# Side-chain requirements of a minibinder against a four helix bundle protein

The target was a four helix bundle protein from the Bacteroidota/Chlorobiota group.

Target sequence: MTDRGSVESYRDLEVWQRGIVLVERVYAVTDDFPDREQYELTSQLRRAVVAIPSNIAEGWGYSSRDQYVYYLEQARSSLLEVETQIIIAERLSYVTEETRDELLEQTTVESKMLLSLMRSLQS

Starting binder sequence: DKIKKLESQLNTAKELLAFVEGWYEKFKAGPNGDQPEPNEAFRKLIEKYKARIAELEKQLAEAA

The predicted pose of the binder on its target:
Amino acid sequence: MTDRGSVESYRDLEVWQRGIVLVERVYAVTDDFPDREQYELTSQLRRAVVAIPSNIAEGWGYSSRDQYVYYLEQARSSLLEVETQIIIAERLSYVTEETRDELLEQTTVESKMLLSLMRSLQS
Amino acid sequence: DKIKKLESQLNTAKELLAFVEGWYEKFKAGPNGDQPEPNEAFRKLIEKYKARIAELEKQLAEAA
């Protein structure tokens, strides 16, 4: 059957590692959110950002390229949710425009890498 | 305060360790689970968070 692993594992590892860095950044940023957001925006943003590497890793449990692509699509969907919530956090003044822009640069790079990996699996 | 901030950092480190250990289990069960470079990356990350947890626990004990 298809050897999904040897080439994809180098790209898989890098896209996953970038997801981990993004999780760490979001946890650090949201640690400064007001306490009233603990079960609202803080919780929602942390859940969305953790879903990115979680879905990538979930896809590793399947030998099927189609199943793997499905989970990479879920990771990208979670990434878009994170982007929206970062924008909201800036509009609420919980993060600065500079922090928002730095985080969105990271999410843009991750999105491009996810799309590239998905295309390589479908070609 | 200092104790509350340390407790928050400890909870974060414990959550991240649990996530990484779960992801490592899925990686090891998958078709690439014997690839040496990813295995080493997971092990290093797990050790990083374990060391962070130990340091934070020491700081909390000293602050008590």

All structures and effects on binding described here were computed, and none was tested experimentally.

## Helix 1 and its neighbours

The first mutant swapped F to N at position 19 of the binder, where the helix 1 phenylalanine had rested against target V50. Bearing this swap, the binder was predicted to bind far less strongly than the starting design, which remained the current lead. No reliable bound arrangement emerged, probably because a small polar amide could not replace a ring covering a hydrophobic surface.

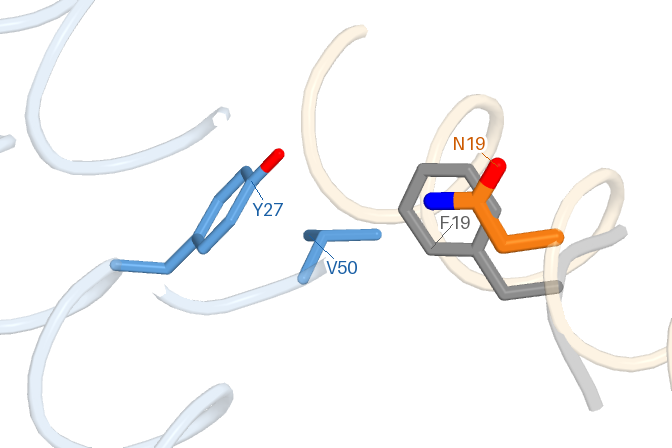
F to N at position 19, with the old side chain in gray, the new one in orange, and target Y27 and V50 in blue. Only one of the repeated predictions is pictured each time, with dashes for its possible hydrogen bonds; the discussion ignores those that don't recur across predictions.

The second mutant combined L to I at position 16 with F to V at position 42. Binder L16 had grazed target V23 and E24, while F42, on helix 2, had lain against target W16 and W60. The modelled consequence was a large loss in complex formation, and the binder could not be placed with confidence. Both swaps introduced β-branched residues, which suit helices less well, but their effects could not be separated.

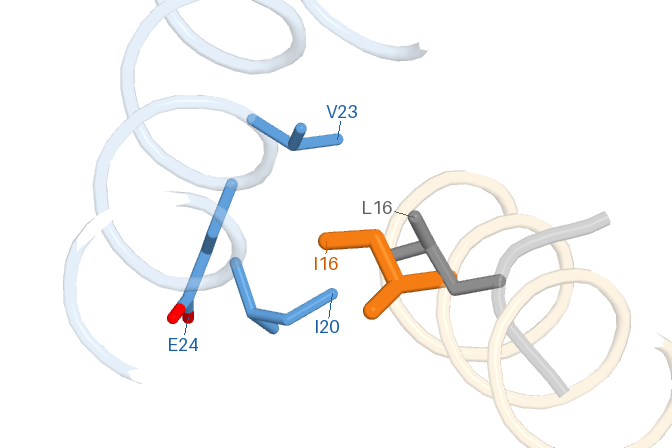
L to I at position 16, beside target I20, V23 and E24.

Swapping T to M at position 12 replaced a threonine that leaned on target Y27. The predicted outcome was a large loss of affinity. No dependable complex was obtained, possibly because the long methionine needed more room than the tyrosine left.

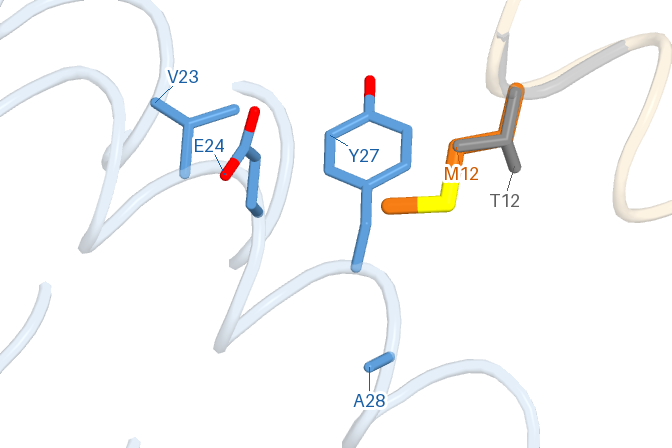
T to M at position 12, overlaid on the earlier design's pose, with target V23, E24, Y27 and A28.

A swap of F to T at position 19 again altered the residue facing target V50. This mutant was expected to bind far worse than the current lead, and its position on the target was uncertain. Together with the asparagine result, this suggested that the site needed a large nonpolar side chain.

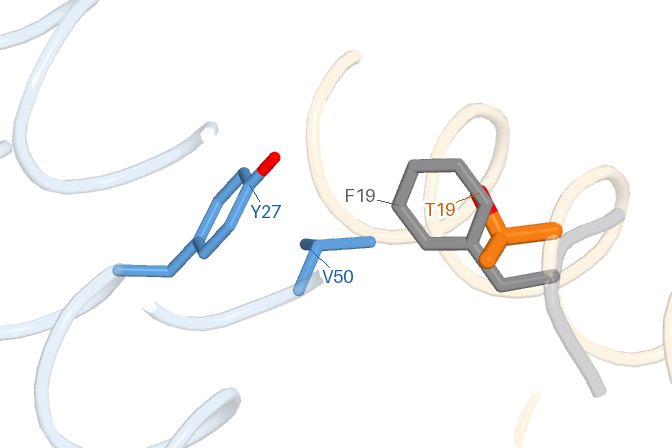
F to T at position 19, beside target Y27 and V50.

The swap of K to R at position 26 changed a lysine that lay along target E58 and formed a salt bridge with it. According to the prediction, this mutant bound better, and it became the current lead. Arginine kept the salt bridge without the close packing, while binder E15 and L16 both settled against target Y27. Its broad guanidinium group may have paired with the carboxylate in a way that seated the helix more favorably.

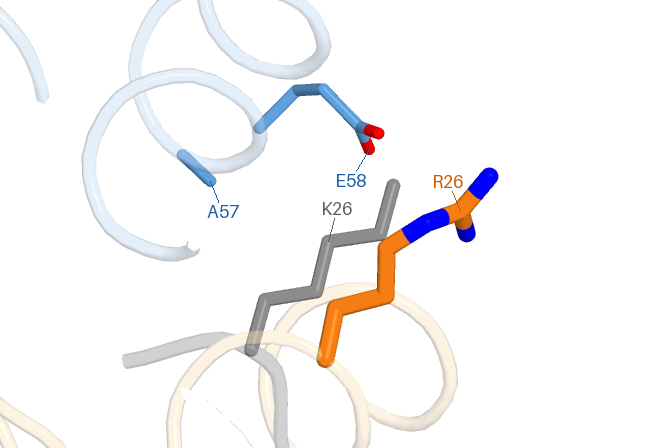
K to R at position 26, beside target A57 and E58.

With R26 carried forward, E to F at position 15 was paired with P to L at position 38. Binder E15 had both touched and hydrogen-bonded to target Y27, whereas P38 had only brushed target L13. The pair rendered the binder much less potent in the model. F15 contacted target Y27 and V50, and L38 met target L13, but the binder shifted: its L16 left target Y27, and its W23 left target I20 and V50. The new hydrophobic contacts apparently did not repay the lost hydrogen bond and disturbed packing.

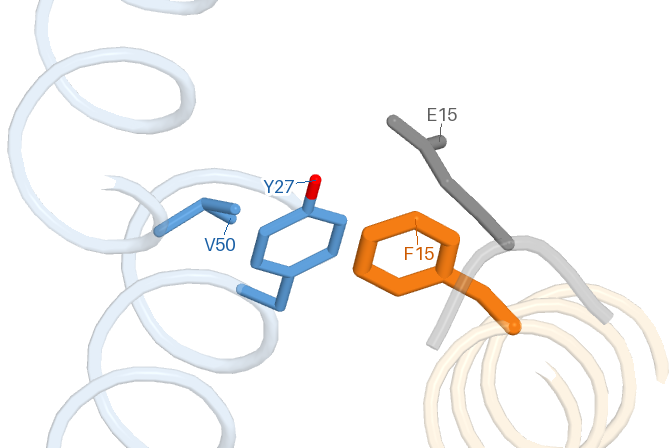
E to F at position 15, beside target Y27 and V50.

Swapping L to A at position 16 shortened the leucine that now rested on target Y27. With this swap, the binder was predicted to bind far less strongly. No convincing binding mode remained, suggesting that a methyl group could not fill the space leucine had occupied.

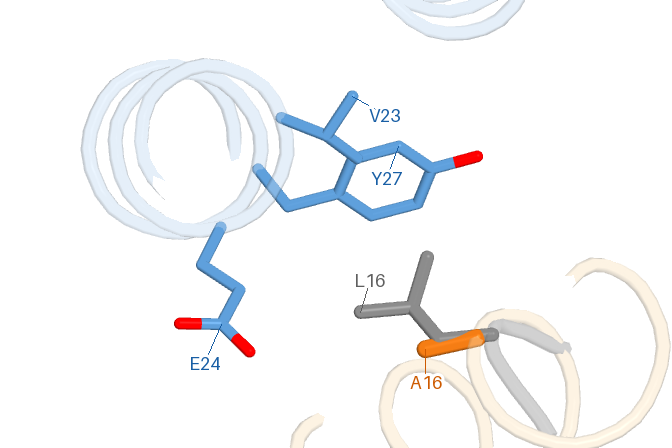
L to A at position 16, overlaid on the earlier design's pose, with target V23, E24 and Y27.

## The connecting loop and flanking helices

In the binder's loop, P to W at position 31 replaced a proline nestled against target G61, Y62 and S63. The computed effect on complex formation was a large loss. The mutant had no well-defined placement, perhaps because the loop needed proline's rigidity or could not accommodate an indole.

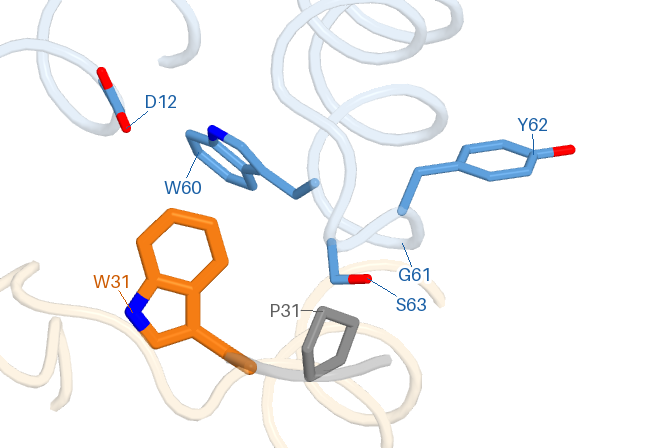
P to W at position 31, near target W60, G61, Y62 and S63.

The adjacent swap, N to K at position 32, changed a residue in marginal contact with target R4 and W60. A large drop in affinity was predicted. Lysine lay against target W60, but binder P31 lost its contact with target S63. The loop may have been displaced, and a positive charge near target R4 may also have been unfavorable.

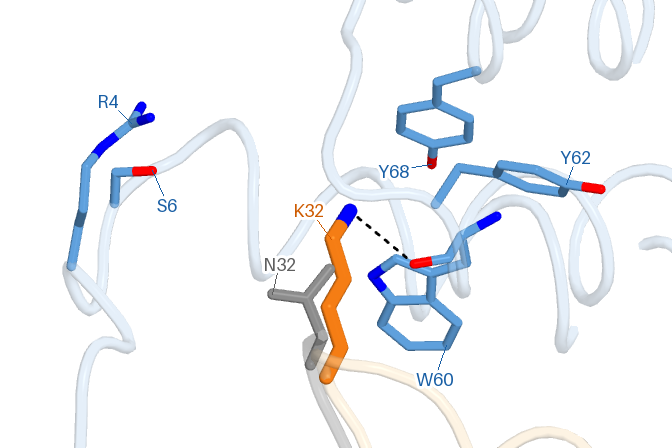
N to K at position 32, near target R4, W60 and Y62.

Another mutant joined T to S at position 12 with E to A at position 37. Binder T12 had pressed against target Y27, and E37 had scarcely reached target L13. This mutant was modelled to bind better and became the current lead, so both swaps were carried forward. Each new residue kept its predecessor's contact, and binder N32 gained a hydrogen bond to the backbone of target M1. These contacts did not clearly explain the gain, and neither swap could be credited alone.

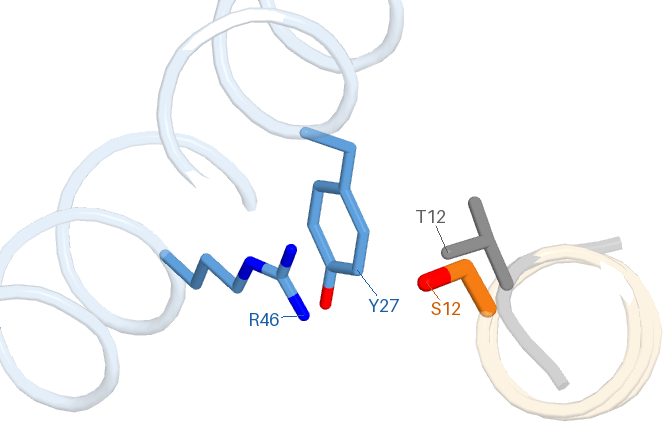
T to S at position 12, beside target Y27 and R46.

Next, Q to D at position 35 accompanied P to I at position 38. Binder Q35 had made no persistent contact, and P38 had skimmed target L13. According to the prediction, the mutant bound worse than the current lead. D35 hydrogen-bonded to target S9 and I38 reached target W60, while the bond from binder N32 to target M1 disappeared. The contacts alone left the decline unexplained.

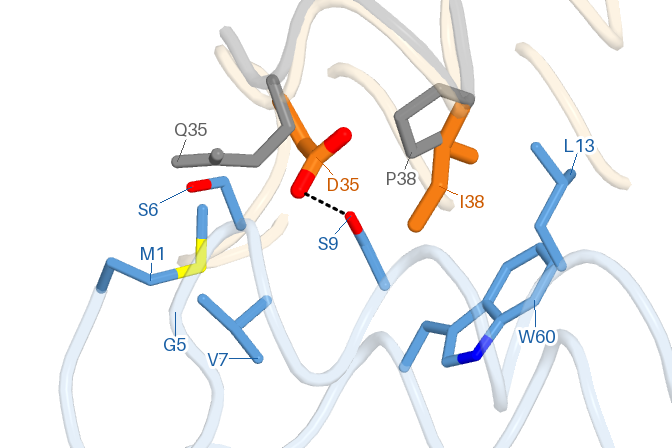
Q to D at position 35 and P to I at position 38, near target M1, S9, L13 and W60.

## The leucines of the two helices

On helix 2, L to F at position 45 replaced a leucine seated on target W16 and I20. The swap left the binder far less potent in the prediction. Phenylalanine kept both partners and added target Q17, but binder K5 lost its salt bridge to target D31, and binder N32 its bond to target M1. The larger ring may have tilted the binder enough to loosen distant contacts.

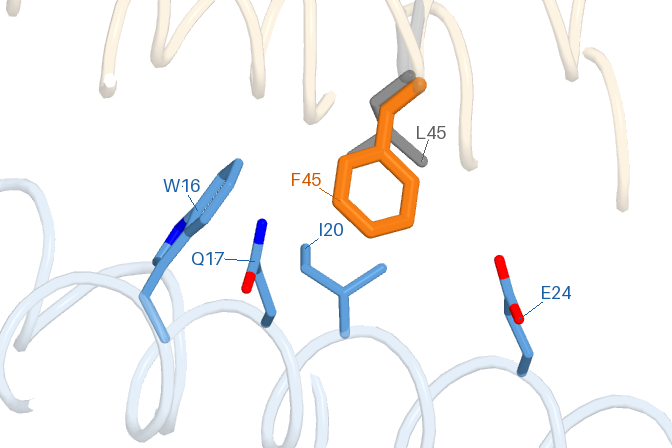
L to F at position 45, beside target W16, Q17, I20 and E24.

On helix 1, L to V at position 16 changed the leucine lying against target Y27. Carrying valine, the binder was expected to bind much less strongly. No trustworthy complex was found, plausibly because valine had too little reach and branched too close to the backbone.

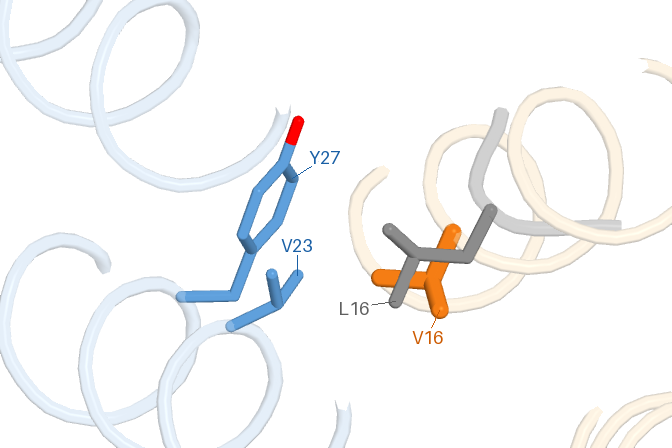
L to V at position 16, beside target V23 and Y27.

The swap of L to A at position 16 then recurred, now alongside binder S12 and A37, with the leucine still contacting target Y27. The modelled result was again a large loss in complex formation, without a settled placement. The apparent need for leucine had thus survived the swap at position 12, one helical turn away.

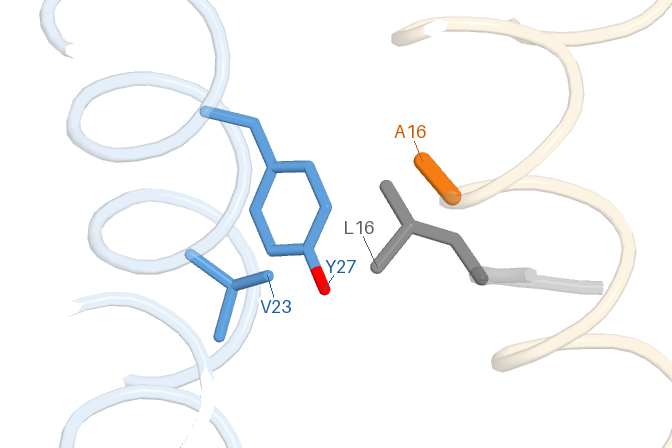
L to A at position 16, beside target V23 and Y27.

## The N-terminal portions of the helices

Swapping A to F at position 41 enlarged a helix 2 residue that sat against target L13. The predicted outcome was a steep fall in affinity. The ring contacted target W16 and Q17 instead. Binder S12 gained a hydrogen bond to target R46, binder W23 exchanged target V50 for W16, and the loop lost contacts with target G61 and M1. Such widespread rearrangement suggested that the ring did not fit the existing interface.

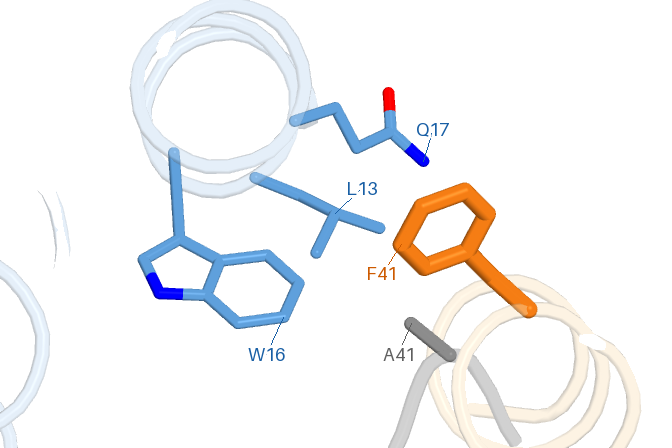
A to F at position 41, beside target L13, W16 and Q17.

The swap of A to V at position 41 made a smaller addition to the same alanine facing target L13. This mutant, too, was computed to bind far worse. Valine retained target L13 and added Q17, but binder N32 lost hydrogen bonds to the backbones of target M1 and W60, and binder P31 left target G61. Even modest bulk seemed to disturb the close approach of helix 2.

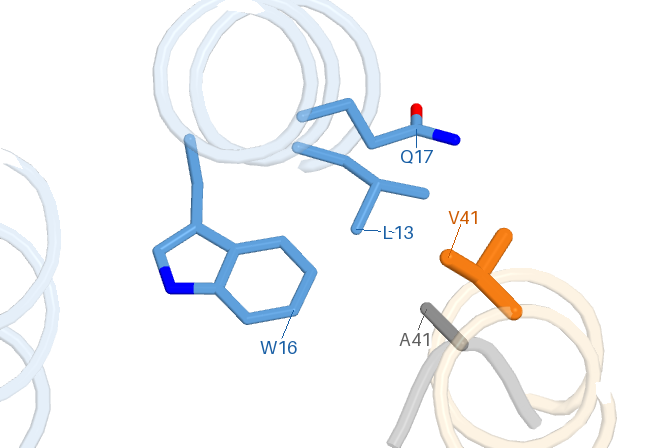
A to V at position 41, beside target L13, W16 and Q17.

A further mutant combined S to V at position 12 with P to I at position 38. Binder S12 had rested on target Y27, and P38 had lightly touched target L13. The prediction placed its binding far below that of the current lead, with no reliable bound geometry. Since I38 had earlier been compatible with a defined complex, suspicion fell on the loss of the hydroxyl at position 12, although valine was not examined alone.

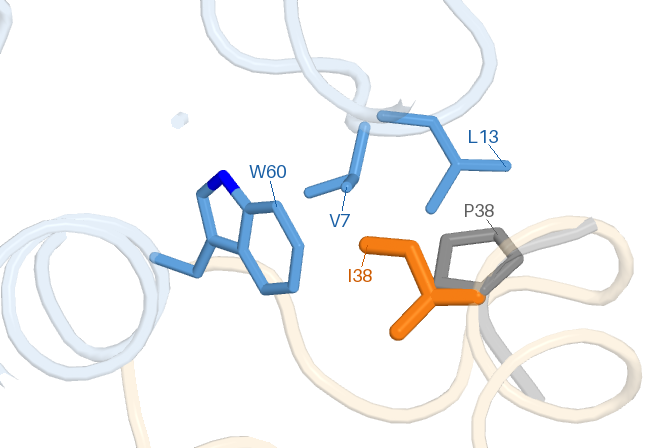
P to I at position 38, overlaid on the earlier design's pose, with target V7, L13 and W60.

K to N at position 5 was then paired with A to M at position 41. Binder K5 had formed salt bridges with target D31 and D32, and A41 had abutted target L13. Together the swaps made the modelled binder much less potent. N5 held no steady contact, while M41 spread over target L13, W16 and Q17. Despite some new contacts elsewhere, binder W23 lost its hydrogen bond to target S54. Both the missing charge and crowding at position 41 could have contributed.

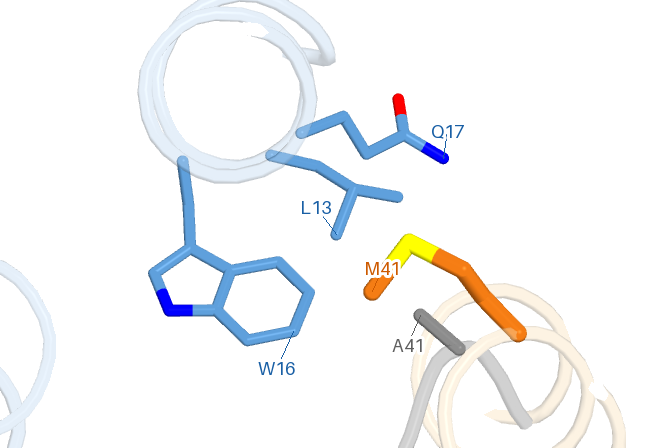
A to M at position 41, beside target L13, W16 and Q17.

Swapping P to K at position 38 replaced the proline that grazed target L13. With lysine there, the binder was predicted to bind more strongly, and this mutant became the current lead. K38 formed a salt bridge with target D12 and lay against target W60, although the loop gave up its contacts with target G61 and M1. Lysine probably suited the site by offering both a hydrocarbon stem for the indole and a charge for the aspartate. Leucine and isoleucine, each tried only with another swap, lacked that charge.

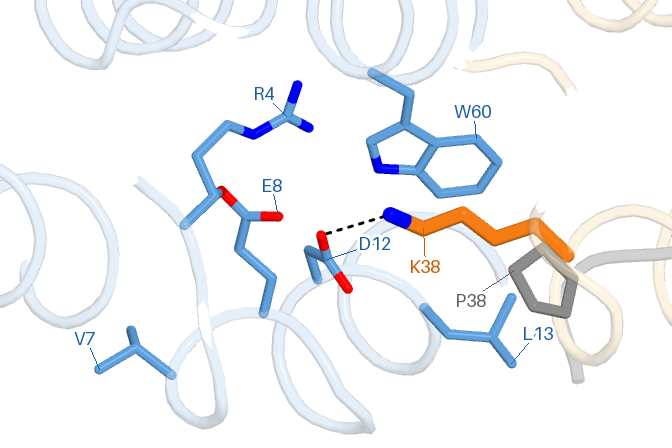
P to K at position 38, near target D12, L13 and W60.

## The interface as a whole

The best design overall carried T to S at position 12, K to R at position 26, E to A at position 37 and P to K at position 38. It was predicted to bind far better than the starting design, with a confidently modelled interface.

Final binder sequence: DKIKKLESQLNSAKELLAFVEGWYERFKAGPNGDQPAKNEAFRKLIEKYKARIAELEKQLAEAA

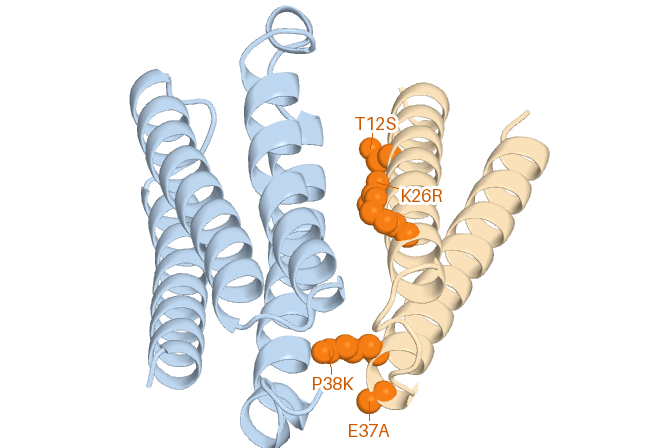
The final complex, with the target in pale blue, the binder in pale orange, and side chains differing from the start as orange spheres.

The predictions favored a closely fitted hydrophobic centre. On binder helix 1, this meant leucine at 16 against target Y27 and a large nonpolar ring at 19 against target V50. Binder W23 covered target I20, V50 and P53 and hydrogen-bonded to S54, while binder F27 met target W60, although neither position was varied. On helix 2, F42 and L45 shared the target surface formed by W16, I20 and W60.

Around this centre, the favored design matched target acids with positive side chains, notably arginine at 26 for target E58 and lysine at 38 for target D12. It also retained binder K4 for target D35, K5 for target D31 and D32, and K48 for target E24. Binder S8, E15 and Y49 supplied hydrogen bonds to target D31, Y27 and E24, respectively.

The models also favored a small hydroxyl-bearing residue at binder position 12, alanine at 41, and the original P31 and N32 in the loop. They disfavored shortening the side chains at 16 or 19 and adding bulk at 12, 41 or 45. Larger residues at 41 and 45 touched more of the target, yet disturbed contacts elsewhere and lowered the predicted affinity.